# Fitting a minibinder to the strands of a DUF5004 protein

The surface this binder covers is a stretch of beta strands and their connecting loops, where greasy side chains lie among acidic ones. It belongs to a DUF5004 domain-containing protein from Psychroserpens, and the sequence here may be just one domain. A 67-residue minibinder meets it with two helices and a trailing loop.

Target: MFSKALRLFVLVTLVFTFGCSSDDDSSTGGSIEEADLIGTWNIVTLVSELPLDVDEDGTASENLHTESDCVVEQLIFNADGTWSGDSEYALEFLTELQGVLCFDNSRNGTWTLDGNALSLVASGVDRTVSISLSADTLSFNLLGGLGFDTTVVIGSYSKQ

Starting binder: NSEENERKIYAFAEKMRERIREYIEEKLAKASGEEREKILALERFLFAANEKFVENLLKYGGLFVPQ

Predicted starting complex, target first:
């Protein structure tokens, strides 16, 4: 079977002399360091990028943070490799049908970071999501790594 | 409060099932015969996705191993 074998481009990047600062479990290929993620993060925007072919206009984005009172969430990443999350909502997207379920959800577990790939473990369940991090803004697809949607919903968090 | 969360999850799932039915009925009312099979496939997908959402919330609280 030939279908996927050629996606393996050899991106041979030698690890340069960055000192001994990259002794985590993963390579230093990413743009994000663990120290950048450590802290307390509150959600400030939640934007849907619906992949629906609604019309010839393409996609429409909707800020769900302003549409629902319960889009409230805090994430805490600790230096010891633990994390916690408290949220008051969950999302469902079914093509152009979208819903925000309001309920209280507290989670905790462990995290690891490999480049921009953030792995979260809670109750023995592992989720990996690609993050974007600037000085005080963390963003990622809140539906990413869940395996059941075609919609991108970007949550953006402000560091406290 | 897991019991209250379960009630909220099931109530939400039922509301979404009603919305799926209405959405599909609207599409079928506008469809030609050639489009009917696509719309019925969409219906099956949407009900299955709604059930998976409920299953994931009950089991994982909205967090699970990615595929």
């Amino acid at each position: 079977m030939f279908s996927k074998a050629l996606r393996l481009f050899v991106l041979v990047t030698l690890v340069f002399t960055f000192g001994c600062s990259s002794d985590d479990d993963s390579s230093t290929g990413g743009s994000i360091e663990e120290a950048d993620l450590i802290g307390t993060w509150n959600i400030v925007t939640l934007v849907s990028e619906l992949p629906l072919d609604v019309d010839e206009d393409g996609t429409a984005s909707e800020n769900l943070h302003t549409e629902s009172d319960c889009v409230v969430e805090q994430l805490i990443f600790n230096a010891d490799g633990t994390w916690s999350g408290d949220s008051e909502y969950a999302l469902e997207f079914l093509t152009e049908l979208q819903g925000v379920l309001c309920f209280d959800n507290s989670r905790n577990g462990t995290w690891t970071l490999d480049g921009n790939a953030l792995s979260l473990v809670a109750s023995g369940v592992d989720r990996t999501v690609s993050i974007s991090l600037s000085a005080d803004t963390l963003s990622f697809n809140l539906l990413g790594g869940l395996g059941f949607d075609t919609t991108v919903v970007i949550g953006s968090y402000s560091k406290q | 409060n897991s019991e209250e969360n379960e009630r909220k999850i099931y109530a939400f799932a039922e509301k979404m099932r009603e919305r799926i039915r209405e959405y599909i009925e609207e599409k079928l009312a506008k469809a030609s015969g050639e489009e009917r099979e696509k719309i019925l496939a969409l219906e099956r997908f949407l009900f299955a996705a709604n059930e998976k959402f409920v299953e994931n919330l009950l089991k994982y609280g909205g967090l699970f191993v990615p595929q």

All structures and binding effects here are a prediction model's best guesses, and none has been measured. Each design is made from, and compared with, the current lead, which begins as the starting binder. Edits always refer to binder residues.

## The first helix and the tail

What happens when p.Met16Phe, p.Val65Ile and p.Pro66Phe are made together?

Result: Predicted affinity falls sharply. In the starting binder, Met16 of the first helix grazes target Glu92, Leu94 and Leu97. In the tail, Val65 brushes target Val125 and Pro66 has no lasting partner. With all three enlarged, the model finds no convincing placement, and this design alone cannot say which edit is responsible.

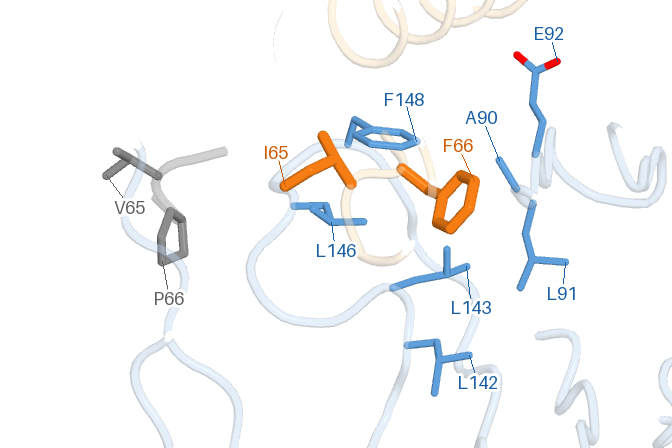
Edits p.Pro66Phe and p.Val65Ile are overlaid on the earlier pose near target Leu91, Leu146 and Phe148, with old side chains gray, new ones orange and target residues blue. Dashes in these pictures mark polar contacts in a single prediction; the text counts only contacts that most of the models share.

Can the tail take a charge, with p.Leu63Lys?

Result: The predicted effect is strongly negative. Binder Leu63 rests against target Trp83, and the lysine version has no reliable docking. Trading a greasy contact for a charge that prefers water may be the cost.

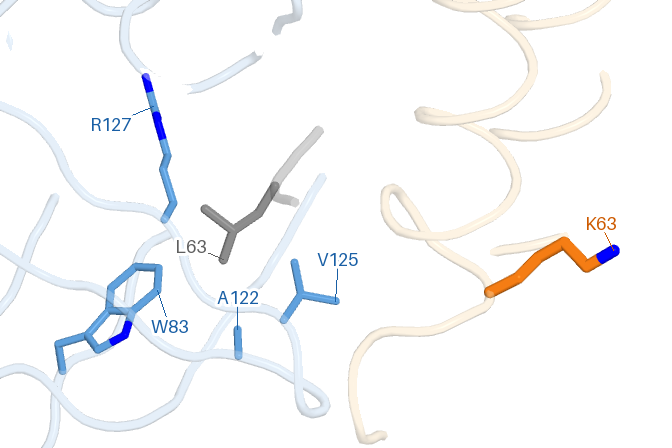
Edit p.Leu63Lys is overlaid on the earlier pose near target Trp83, Val125 and Arg127.

How does p.Ile20Tyr fare on the first helix?

Result: It is expected to hurt badly. Binder Ile20 leans on target Leu94, a natural pairing of aliphatic side chains. Tyrosine leaves the complex uncertain, perhaps because its long, rigid ring does not fit the same space.

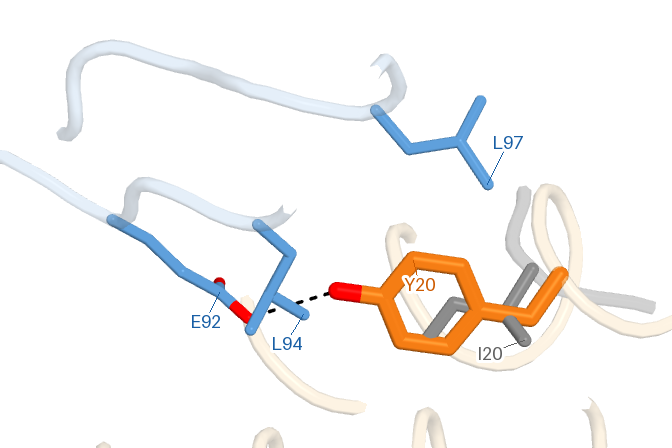
Edit p.Ile20Tyr is shown with target Glu92, Leu94 and Leu97.

What does p.Met16Phe do by itself?

Result: Predicted affinity falls steeply. A ring might seem a good way to firm up methionine's light touch on target Leu94 and Leu97, yet no dependable pose emerges. In this background, the edit is enough to do the damage without the tail changes.

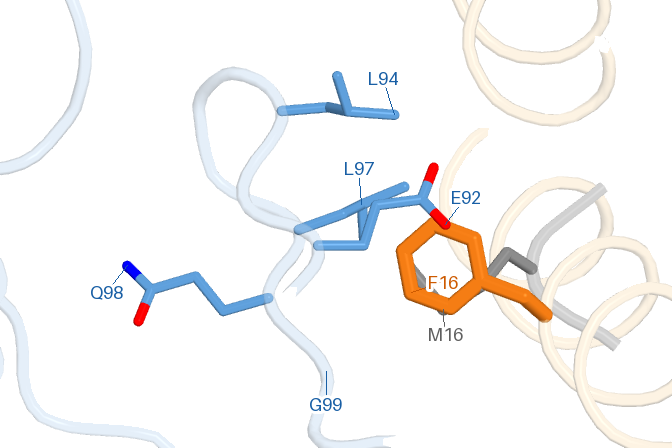
Edit p.Met16Phe is shown with target Glu92, Leu94 and Leu97.

## Around the target's Glu92

What if p.Met16Phe comes with p.Phe12Tyr and p.Asn50His?

Result: The predicted effect is positive, and this design becomes the current lead. Binder Tyr12 keeps phenylalanine's contacts with target Glu92, Gly99, Val100 and Leu101, and adds a hydrogen bond to Glu92. From the second helix, His50 also hydrogen-bonds to that glutamate, which Asn50 only skimmed. Binder Phe16 now nestles against target Glu92, Leu94, Leu97 and Gln98.

The pose shifts, so that binder Ala49 takes over from Ile20 at target Leu94 and binder Leu57 reaches target Leu101. The credit cannot be divided here, but the response to Phe16 evidently depends on its neighbors.

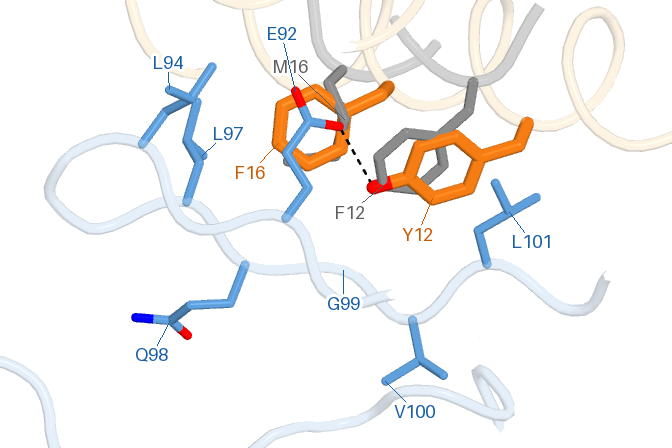
Edits p.Phe12Tyr and p.Met16Phe are shown with target Glu92, Leu94 and Leu97 through Leu101.

How does the new lead respond to p.Arg19Met, p.Ala49Thr and p.His50Asn?

Result: Together they are expected to hurt greatly. In the lead, Arg19 hydrogen-bonds to the backbone of target Gln98, Ala49 touches target Leu94, and His50 bonds to target Glu92. Methionine cannot donate a side-chain hydrogen bond, threonine adds branching, and asparagine has less reach. Any of these could explain why the model no longer places the binder with confidence.

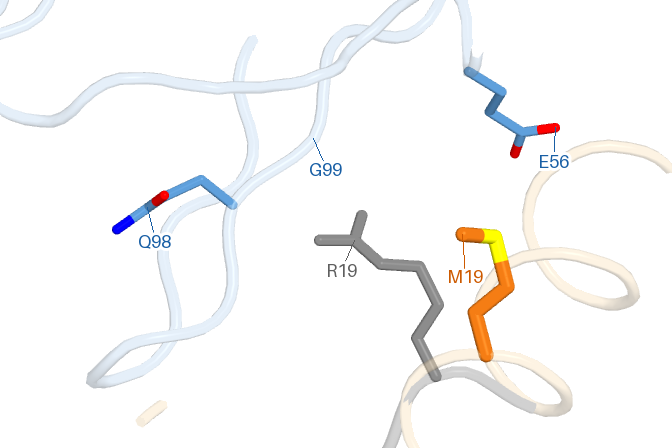
Edit p.Arg19Met is overlaid on the earlier pose near target Glu56, Gln98 and Gly99.

What about p.Asn1Asp, p.Phe16Tyr and p.Leu63Arg?

Result: Predicted affinity falls a long way. Binder position 1 stays clear of the target either way. Tyr16 keeps most of the ring's contacts and adds a hydrogen bond to the backbone of target Leu97. Binder Leu63, which in this lead lies against target Arg107, becomes an arginine that merely skirts it and its neighbors. Like charges may repel, though the edits are not separated.

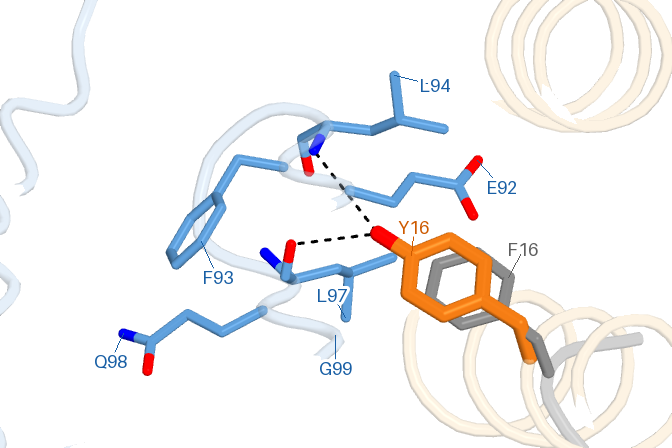
Edit p.Phe16Tyr is shown with target Glu92, Leu94, Leu97 and Gly99.

## Along the two helices

Does p.Lys15Arg make a difference?

Result: Predicted affinity is essentially unchanged, and the lead stays. The pose moves, but neither side chain holds a contact with the target, and the positive charge is preserved.

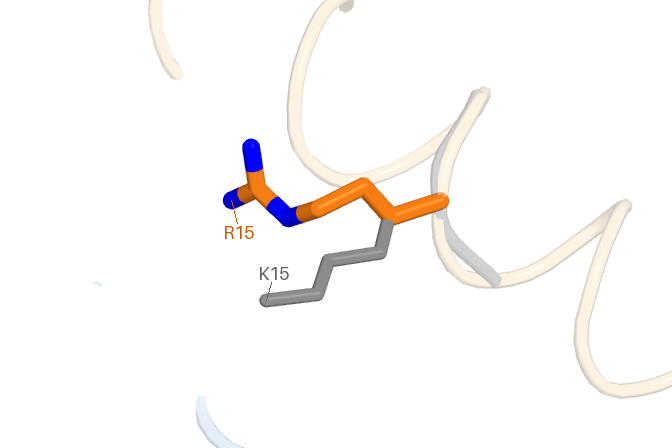
Edit p.Lys15Arg is shown with the old binder overlaid on the new pose and no target residue near enough to draw.

What happens when p.Tyr23Phe removes a hydroxyl?

Result: The predicted effect is neutral, so the edit is not kept. Both rings lie against target Glu96 and Leu97. The starting binder's hydrogen bond from Tyr23 to target Glu96 is already absent in this lead, which may be why the hydroxyl is not missed.

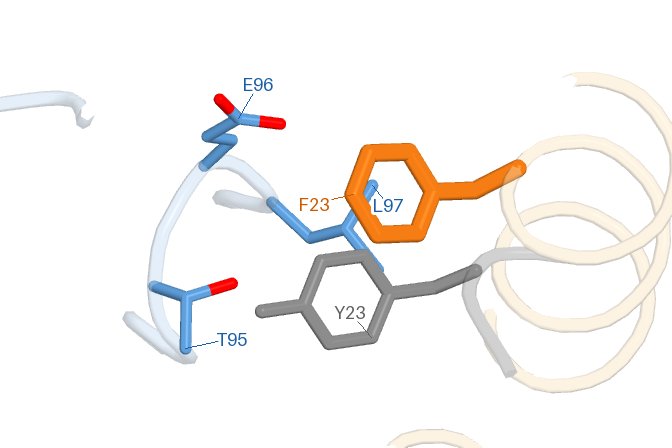
Edit p.Tyr23Phe is shown with target Thr95, Glu96 and Leu97.

And a shorter side chain on the second helix, p.Leu57Val?

Result: Predicted affinity rises, making this the current lead. Valine touches target Leu101 and Phe103, just as leucine did. The gains appear nearby: binder Ile9 and Phe53 reach target Leu101, and binder Asn5 settles against target Asp104. Less bulk probably lets both helices sit more snugly.

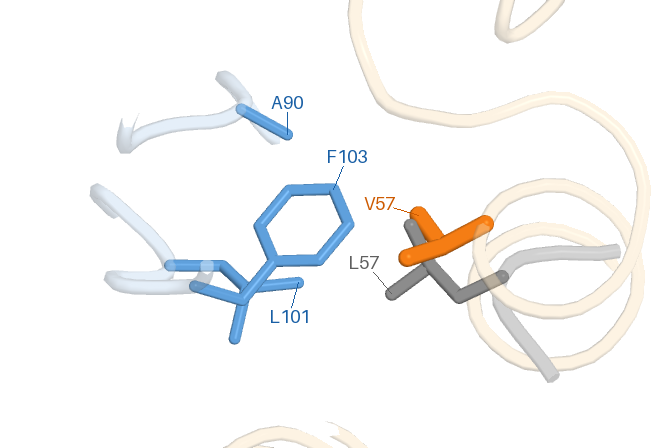
Edit p.Leu57Val is shown with target Ala90, Leu101 and Phe103.

## The tail and the first helix, revisited

What comes of the aromatic trio p.Phe16Trp, p.Leu63Tyr and p.Gln67Trp?

Result: The combination is expected to hurt. Binder Trp16 extends the ring's contacts to target Gly99, and the previously free position 67 meets target Arg127. Tyr63 gives up leucine's contact with target Trp83 and a backbone hydrogen bond to target Arg127, moving to target Arg107, Asn108 and Ser123 and hydrogen-bonding to Asn108.

Meanwhile the pose shifts, and binder Tyr12, Ile20 and Ala49 lose touch with target Gly99, Leu97 and Leu94, respectively. The new contacts may come at the expense of the central fit.

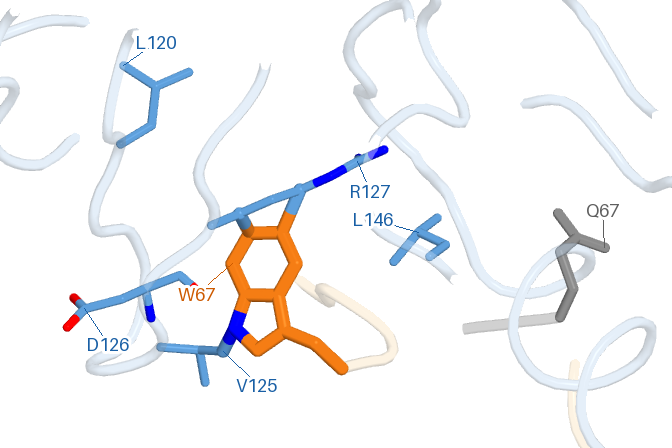
Edit p.Gln67Trp is shown near target Val125, Arg127 and Leu146, with the old binder overlaid on the new pose.

What does the reversal p.Tyr12Phe reveal?

Result: The predicted effect is negative. The ring still covers target Glu92, Gly99, Val100 and Leu101, but the hydrogen bond to Glu92 is gone. This clean comparison suggests that the tyrosine hydroxyl contributes in its own right.

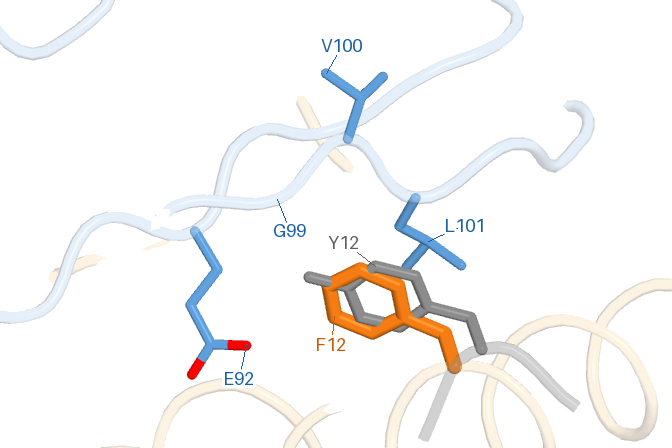
Edit p.Tyr12Phe is shown with target Glu92, Gly99, Val100 and Leu101.

How does p.Tyr12Leu compare with the lead?

Result: Predicted affinity falls drastically, and the binder has no credible placement. Leucine offers neither a hydroxyl for target Glu92 nor a flat face for target Gly99 through Leu101. Since phenylalanine costs less, the ring probably matters too.

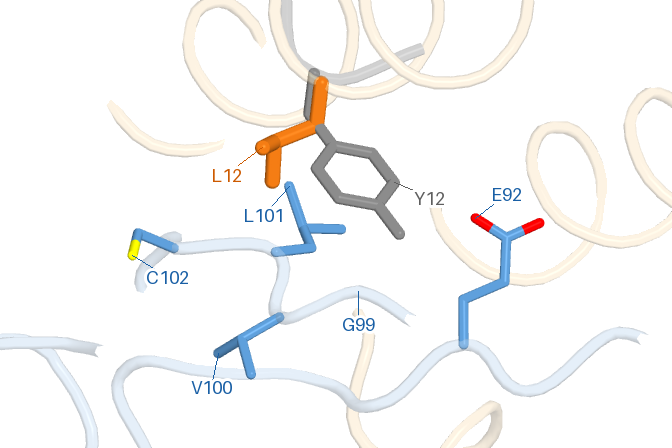
Edit p.Tyr12Leu is overlaid on the earlier pose near target Glu92 and Gly99 through Cys102.

Does p.Asn5Phe suit the start of the first helix?

Result: It is expected to hurt severely. Binder Asn5 touches target Phe103 and Asp104 and hydrogen-bonds to the latter's backbone. Phenylalanine could in principle pair with the target's ring, but it cannot make that bond, which may be why the docking becomes unreliable.

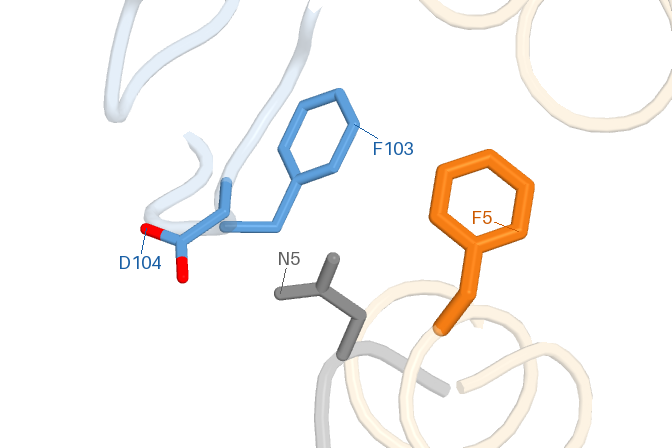
Edit p.Asn5Phe is shown with target Phe103 and Asp104.

## Across the strands

What follows from p.Ile9Lys, p.Arg19Ser and p.Tyr60Glu?

Result: The predicted effect is heavily negative. Binder Lys9 keeps isoleucine's contact with target Phe103 but loses target Leu101. Ser19 drops arginine's hydrogen bond to the target Gln98 backbone and only brushes target Leu97. Glu60 abandons tyrosine's contact with target Val125. As the pose shifts, binder Phe16 gains target Gly99 while Asn5 loosens against target Asp104. With so many losses, no single edit can be blamed.

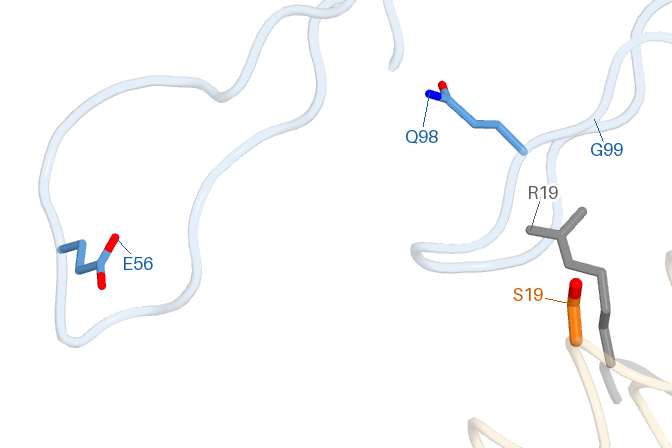
Edit p.Arg19Ser is shown with target Glu56, Gln98 and Gly99.

Can leucine stand in on the second helix, with p.Phe53Leu?

Result: Predicted affinity falls. Binder Phe53 spans target Leu91, Glu92 and Leu101, whereas leucine keeps only Glu92. The pose moves, His50 sits less closely against target Glu92, and Tyr60 leaves target Val125. The broad ring seems to help seat the whole helix.

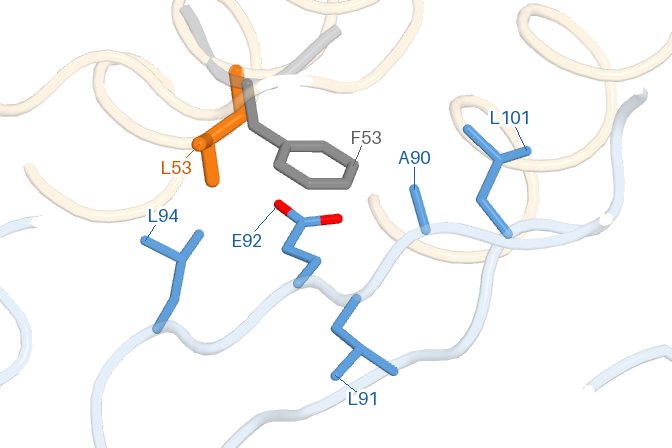
Edit p.Phe53Leu is shown with target Leu91, Glu92 and Leu101.

What does a positive charge do, with p.Phe16Arg?

Result: The predicted effect is positive, and this design takes over as the current lead. Where phenylalanine simply rested against the surface, arginine forms a salt bridge with target Glu92 and hydrogen-bonds to the backbone of target Leu97 and Gln98, still lying along Leu97. A flexible side chain with a donor-rich tip appears well matched to these oxygens.

Around it, binder Arg19 gives up its bond to target Gln98, Ile20 moves from target Leu97 to Leu94, and Ala49 leaves Leu94.

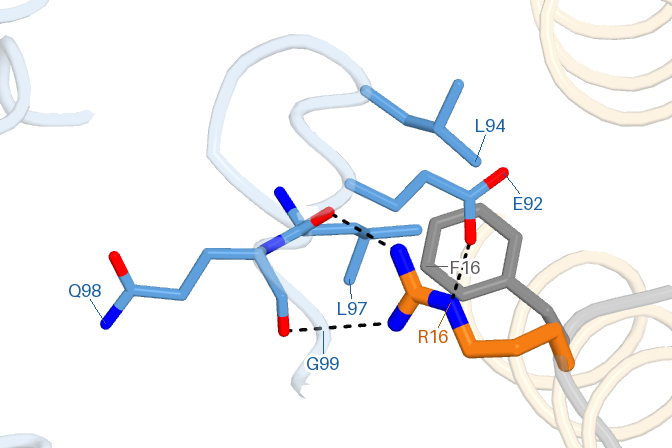
Edit p.Phe16Arg is shown with target Glu92, Leu94, Leu97 and Gln98.

And a negative charge, with p.Phe53Glu?

Result: It is expected to hurt a great deal, and the model cannot settle on a complex. The edit removes the ring covering target Leu91 and Leu101, and probably places an acid beside target Glu92. Both would fit a steeper loss than leucine causes.

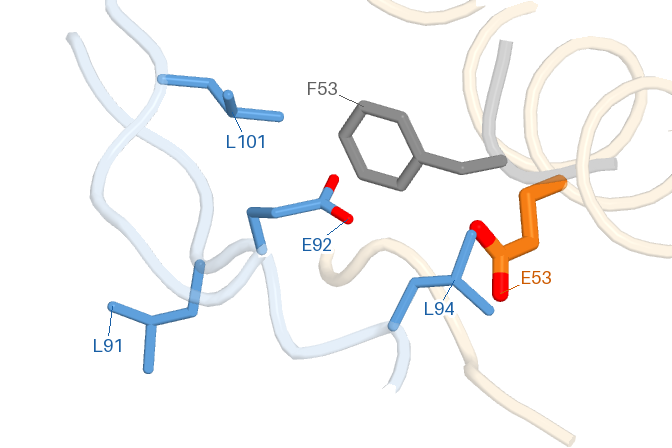
Edit p.Phe53Glu is overlaid with target Leu91, Glu92, Leu94 and Leu101.

## What this surface asks of a binder

The best design overall is the Arg16 lead, which differs from the start by p.Phe12Tyr, p.Met16Arg, p.Asn50His and p.Leu57Val. Its predicted affinity is far higher, and its interface is modelled with confidence.

Final binder: NSEENERKIYAYAEKRRERIREYIEEKLAKASGEEREKILALERFLFAAHEKFVENVLKYGGLFVPQ

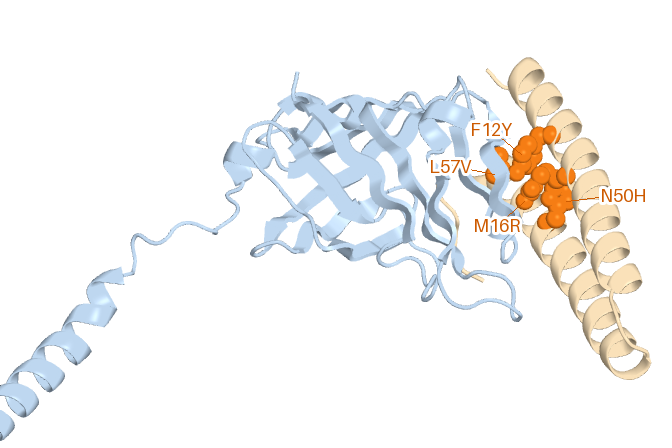
The whole final complex is shown with the target pale blue, the binder pale orange and the changed side chains as orange spheres.

The predictions favor surrounding target Glu92 with hydrogen-bond donors: a tyrosine at binder position 12, an arginine at 16 and a histidine at 50, though the histidine is never tested alone.

Around that polar center, they favor well-sized hydrophobic side chains. Binder Phe53 covers target Leu91 and Leu101, Ile9 and the compact Val57 meet target Leu101 and Phe103, and Ile20 and Leu46 meet target Leu94. At the edges, binder Asn5 bonds to the target Asp104 backbone, and Lys27 forms an untested salt bridge with target Asp53. Positions 15 and 23 tolerate conservative swaps.

The predictions disfavor a bulky ring at binder position 5 or 20, loss of the ring at 12 or 53, an acid at 53, and a positive charge at 63. They also counsel retesting edits in context, since Phe16 is strongly unfavorable alone yet belongs to an improved design alongside Tyr12 and His50.